# Side-chain replacements in a minibinder against a DUF2283 domain-containing protein

The target was a DUF2283 domain-containing protein.

Target sequence: MIKYWKDVDILDIKLKEGKYEYSEEIAEGVILDVDERGEIISIEILDISKRLDDFVVEMITRQYLIEGGKEKAGVQI

Starting binder sequence: MKLKLSSNGAFLFSKESAKLFIYILNQIFKVILELPGLSKEELKALTKEEFKELMYEALGSEDPEEVEEIADFVYDNGIFKQIVDSLQ

All structures were computer models, and the binding outcomes were predicted from them rather than measured.

## Step 1: S6H+F13W+I79K

S6H+F13W+I79K was expected to reduce affinity sharply relative to the starting binder, which remained the working design. Binder F13 had lain against target I26, and binder I79 against target L15 and I43. The variant could not be placed reliably, but a lysine among those nonpolar side chains may have been costly.

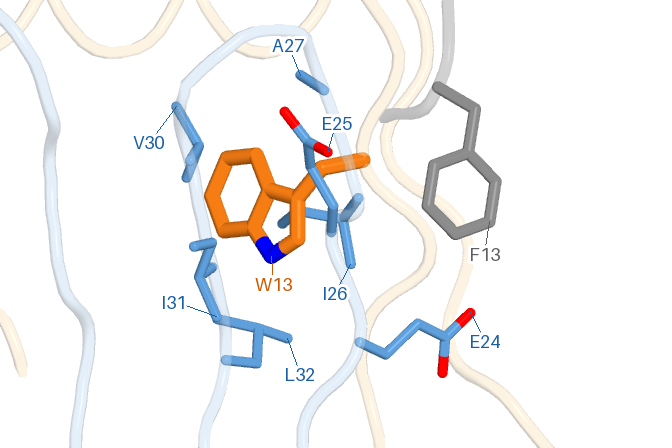
F13W overlaid on the earlier pose near target I26 and L32, with the old side chain gray, the new one orange and target residues blue. Here and below, any dashes link polar atoms that lie close in one sampled model; only those that persist from model to model count as bonds in the text.

## Step 2: I22E+N26I+E34V

Predicted binding was reduced with I22E+N26I+E34V. Binder E22 formed a salt bridge with target R51 but gave up isoleucine's packing on target I45. Isoleucine at binder position 26 could not reproduce asparagine's hydrogen bonds to target D53. The pose shifted, and the new salt bridge apparently did not cover the losses.

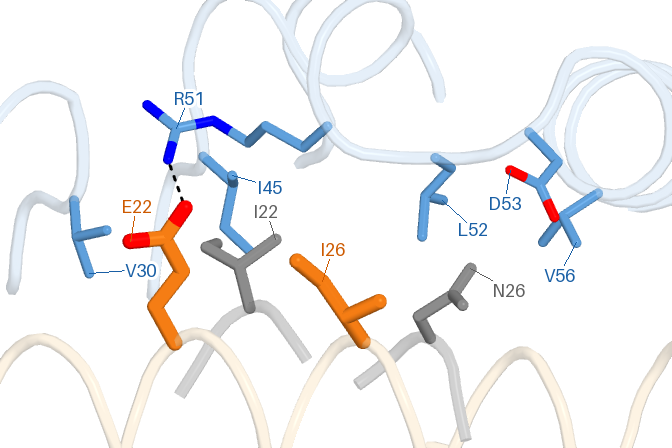
I22E and N26I near target I45, R51, L52 and D53.

## Step 3: M1Q+F21L+L33K

M1Q+F21L+L33K was predicted to stabilize the complex and became the working design. In the binder's first helix, L21 met target I43, whereas phenylalanine had met target V30. Binder K33 retained the contact with target M59 and added F55, plausibly through its long hydrocarbon stem. Either replacement could have helped, while binder position 1 still had no lasting contact.

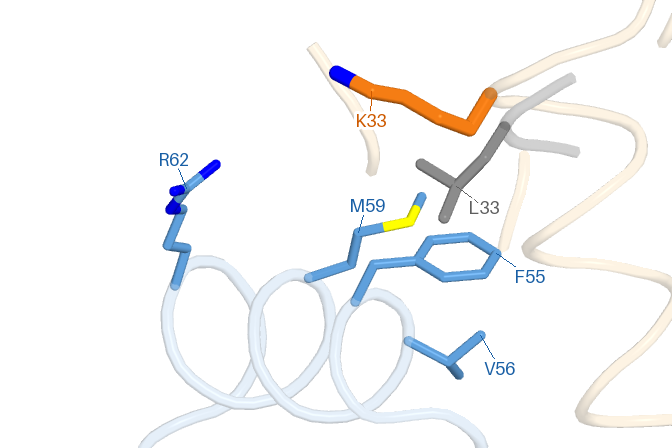
L33K beside target F55, V56 and M59.

## Step 4: Q1L+L3W+K4L+Q82V

With Q1L+L3W+K4L+Q82V, predicted binding was weaker. Binder Q82 had hydrogen-bonded to the backbone of target M1 and I2; valine packed there but had no polar group to do the same. Binder positions 3 and 4 also lost their contacts with target E24 and Y22, respectively, so the cost may have been shared.

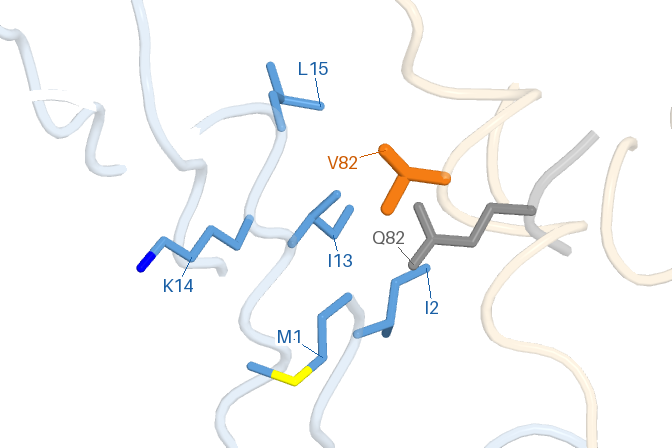
Q82V near target M1, I2 and L15.

## Step 5: S6I+S14K+L87W

S6I+S14K+L87W left predicted binding essentially unchanged and was not kept. Binder position 6 traded a backbone hydrogen bond with target G38 for packing on target I40. Binder W87 reached target M59 as well as Q63, while binder K14 only grazed target I26. The gains and losses may have cancelled.

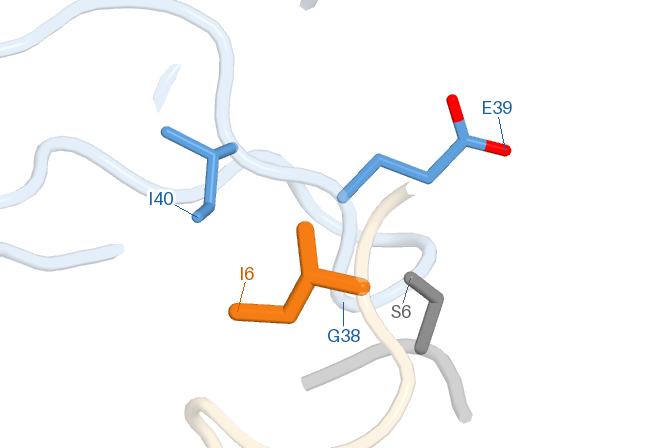
S6I beside target G38, E39 and I40.

## Step 6: L3F+L5M+G9K+I24M

L3F+L5M+G9K+I24M was expected to enhance affinity, and all four replacements entered the working design. Glycine at binder loop position 9 had hardly reached the target, but lysine lay against target E39 and hydrogen-bonded to the R37 backbone. Binder N8 and A10 gained backbone hydrogen bonds to target I40 and G38, respectively. The other replaced residues made no persistent contact, suggesting that this newly anchored loop supplied the benefit, though G9K was not tested alone.

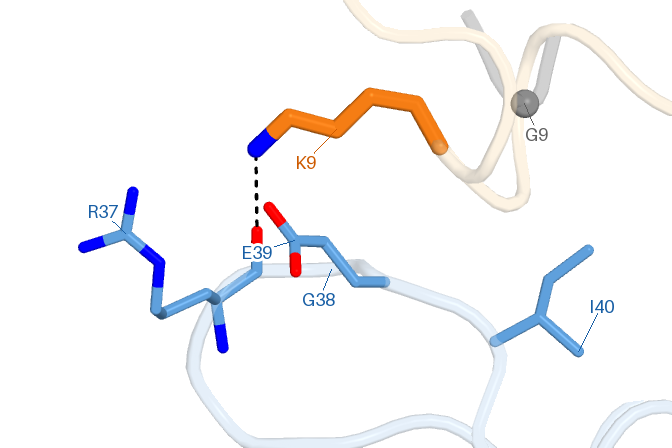
G9K against target R37, G38, E39 and I40.

## Step 7: N8M+F13L+N77M

N8M+F13L+N77M was predicted to destabilize the complex. The ring of binder F13 had spanned target I26, L32, I40 and I43, a hydrophobic patch that the smaller leucine scarcely reached. Binder M8 lost the backbone bond to target I40, and binder K9 lost its contacts too, suggesting a loosened loop. Binder position 77 still touched target L15.

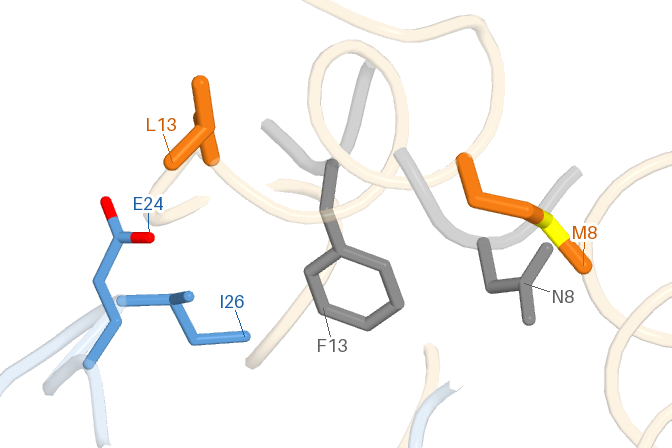
F13L and N8M near target E24 and I26, with the old binder overlaid on the new pose.

## Step 8: L20I+L35N+K81E

Predicted binding was improved by L20I+L35N+K81E, which became the working design. None of these binder positions made sustained contact with the target before or after, and binder I83 even lost its packing on target I2. The contacts did not explain the gain.

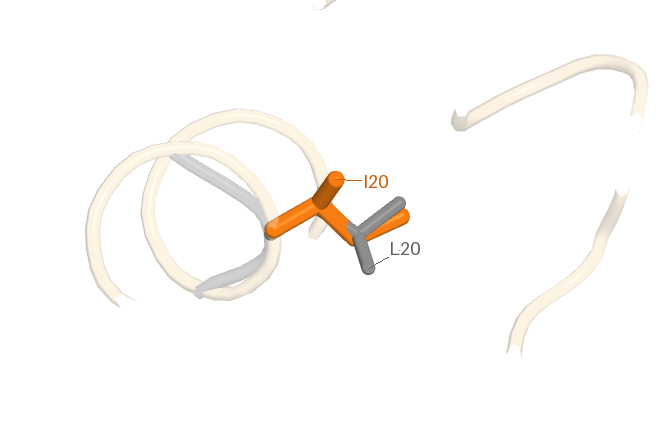
L20I, with no target residue close enough to be drawn.

## Step 9: N8D+F13L+A18L

N8D+F13L+A18L made predicted binding much weaker. Binder L13 kept target I26 but lost L32 and I40, while the enlarged binder L18 added target I26 to its contact with V30. The pose moved, binder D8 disengaged, and binder K9 lost its salt bridge to target E39. An aspartate near that glutamate may have been repelled.

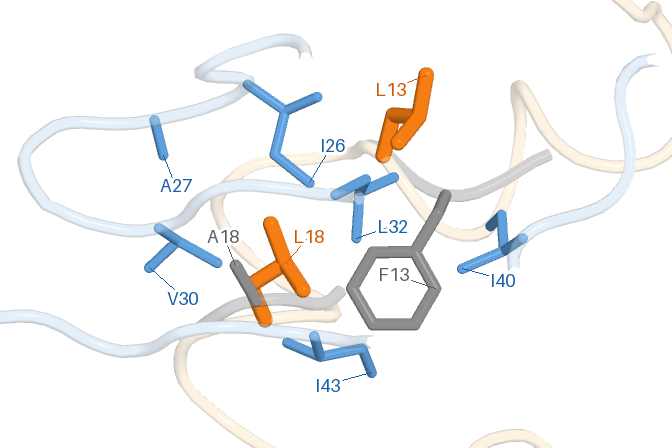
F13L and A18L among target I26, V30, L32 and I40.

## Step 10: K9D+A18L+F73A+N77R

K9D+A18L+F73A+N77R was expected to reduce affinity greatly. No dependable pose emerged, leaving only the old contacts as clues. K9D reversed the charge facing target E39, F73A removed a ring that had covered target L15, I40 and I43, and N77R put a charge beside target L15. Any of these could have contributed.

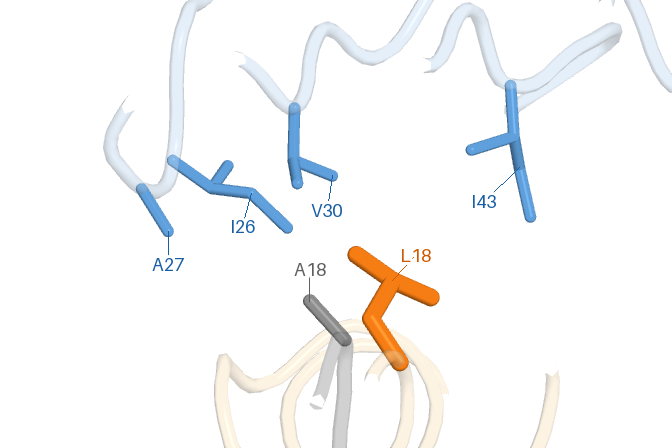
A18L near target I26, A27, V30 and I43.

## Step 11: N8F+K9Y+K30V

For N8F+K9Y+K30V, predicted binding was reduced. Binder Y9 packed on target I40 and hydrogen-bonded to the G38 backbone, but could not supply lysine's salt bridge to target E39. Binder F8 and A10 lost their backbone bonds, while binder V30 still touched target F55. Aromatic bulk seemed a poor substitute for the loop's polar network.

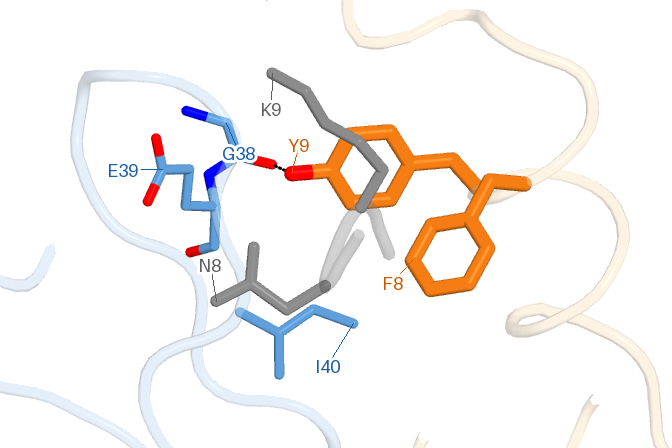
K9Y and N8F near target G38, E39 and I40, with the old binder overlaid on the new pose.

## Step 12: L21M+K30R+I83V

L21M+K30R+I83V was predicted to destabilize the complex. Binder R30 gained a salt bridge to target D53 and kept its contact with F55, but binder M21 only brushed target I43, where leucine had packed. Binder position 83 remained marginal. Binder N8 and K9 lost their backbone anchoring to the target, which may have outweighed the new charge pair.

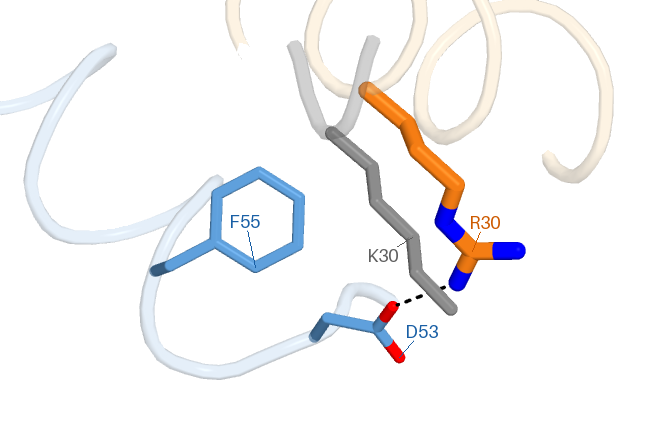
K30R beside target D53 and F55.

## Step 13: K9M+I22V+K33G

Predicted binding was far weaker with K9M+I22V+K33G. Binder M9 settled on target I40, abandoning the polar links to target R37 and E39. Binder G33 had no side chain to cover target F55, and glycine may also have weakened the helix. Binder V22 preserved contact with target I45 and R51, making it the less likely cause.

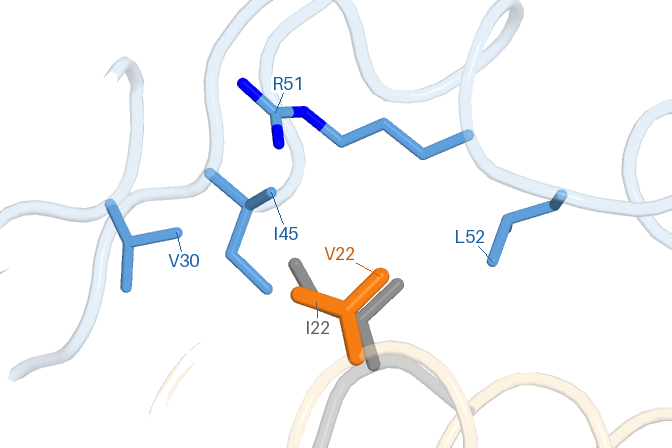
I22V near target V30, I45, R51 and L52.

## Step 14: L21E+K30I+I79L

L21E+K30I+I79L was expected to reduce affinity markedly. The modelled placement was too uncertain to assign new contacts. Binder L21 had rested on target I43, an unfavorable neighbor for glutamate's charge. That was a plausible cause, though the replacements facing target F55 (K30I) and target I13 and L15 (I79L) could not be excluded.

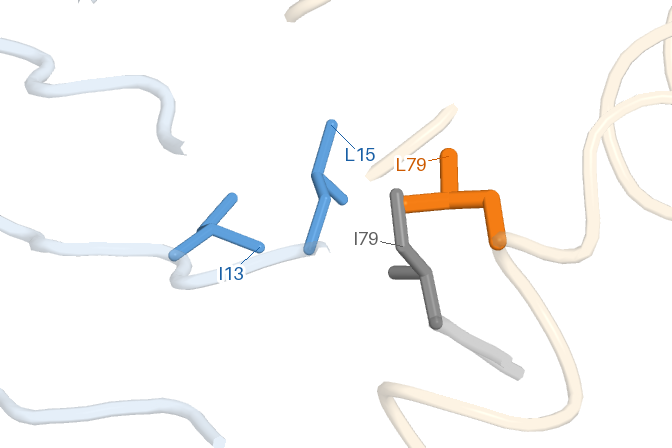
I79L beside target I13 and L15.

## Step 15: A18L+I22T+I83L

A18L+I22T+I83L was predicted to destabilize the complex severely. The smaller, more polar binder T22 kept target R51 but lost I45. Binder L18 still met target V30, and binder L83 packed on target I2. The pose shifted and binder N8 and K9 lost anchoring contacts, perhaps because leucine needed more room than alanine at position 18.

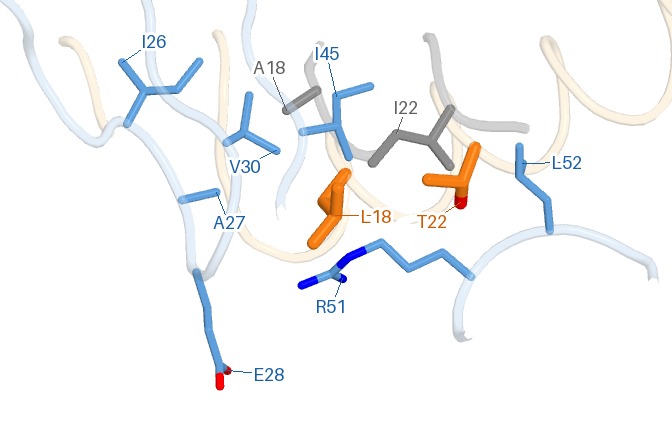
A18L and I22T near target V30, I45 and R51.

## Step 16: N26K+F29I+S86F

With N26K+F29I+S86F, predicted binding was greatly reduced. Binder F29 had covered target V56, M59, I60 and Y64, whereas isoleucine held none of them. Binder K26 hydrogen-bonded to the target R51 backbone but lost D53, despite their opposite charges. Binder F86 touched target Q63 instead of hydrogen-bonding to Y64. Each replacement removed a likely anchor.

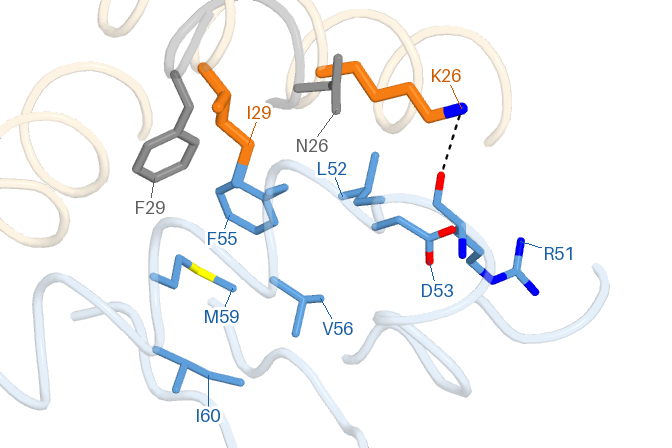
F29I and N26K near target R51, D53, V56, M59 and I60.

## The resulting design

The best design overall came from step 8 and also carried the replacements retained from steps 3 and 6. Its predicted binding was far stronger than the starting binder's, and its interface was modelled with confidence.

Final binder sequence: QKFKMSSNKAFLFSKESAKILIYMLNQIFKVIKENPGLSKEELKALTKEEFKELMYEALGSEDPEEVEEIADFVYDNGIFEQIVDSLQ

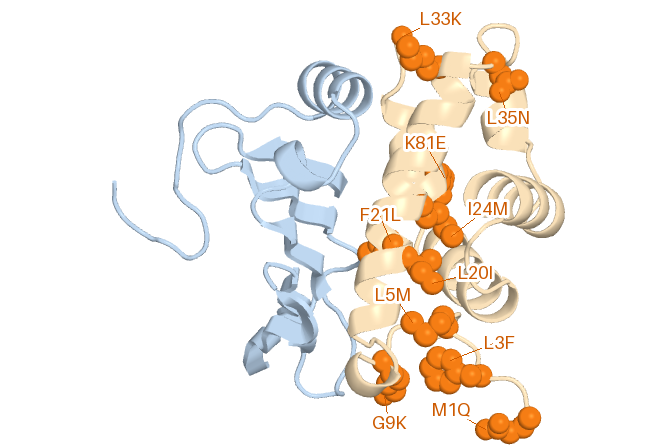
The final complex, with the target pale blue, the binder pale orange and side chains differing from the start as orange spheres.

## What the predictions favored

Because replacements came in groups, these preferences were inferences. The predictions favored broad nonpolar coverage: binder F13 on target I26, L32 and I40; binder F29 on target V56, M59, I60 and Y64; and binder F73 on target L15, I40 and I43. Aliphatic binder residues L21, I22 and I79 filled in against target I43, I45 and I13/L15, respectively. Binder position 18 appeared best left small, and the long chains of binder K30 and K33 suited target F55.

Specific polar partners surrounded this packing. Binder N8, K9 and A10 held the backbone of the target's R37–I40 loop, with lysine's positive charge matching target E39. Binder N26 hydrogen-bonded to target D53, binder Q82 to the backbone of target M1, I2 and K14, and binder S86 to target Y64.

The predictions argued against shrinking those three phenylalanines, placing charges on the nonpolar patches, or exchanging polar anchors for hydrophobic bulk. An added salt bridge did not rescue designs that lost packing and hydrogen bonds.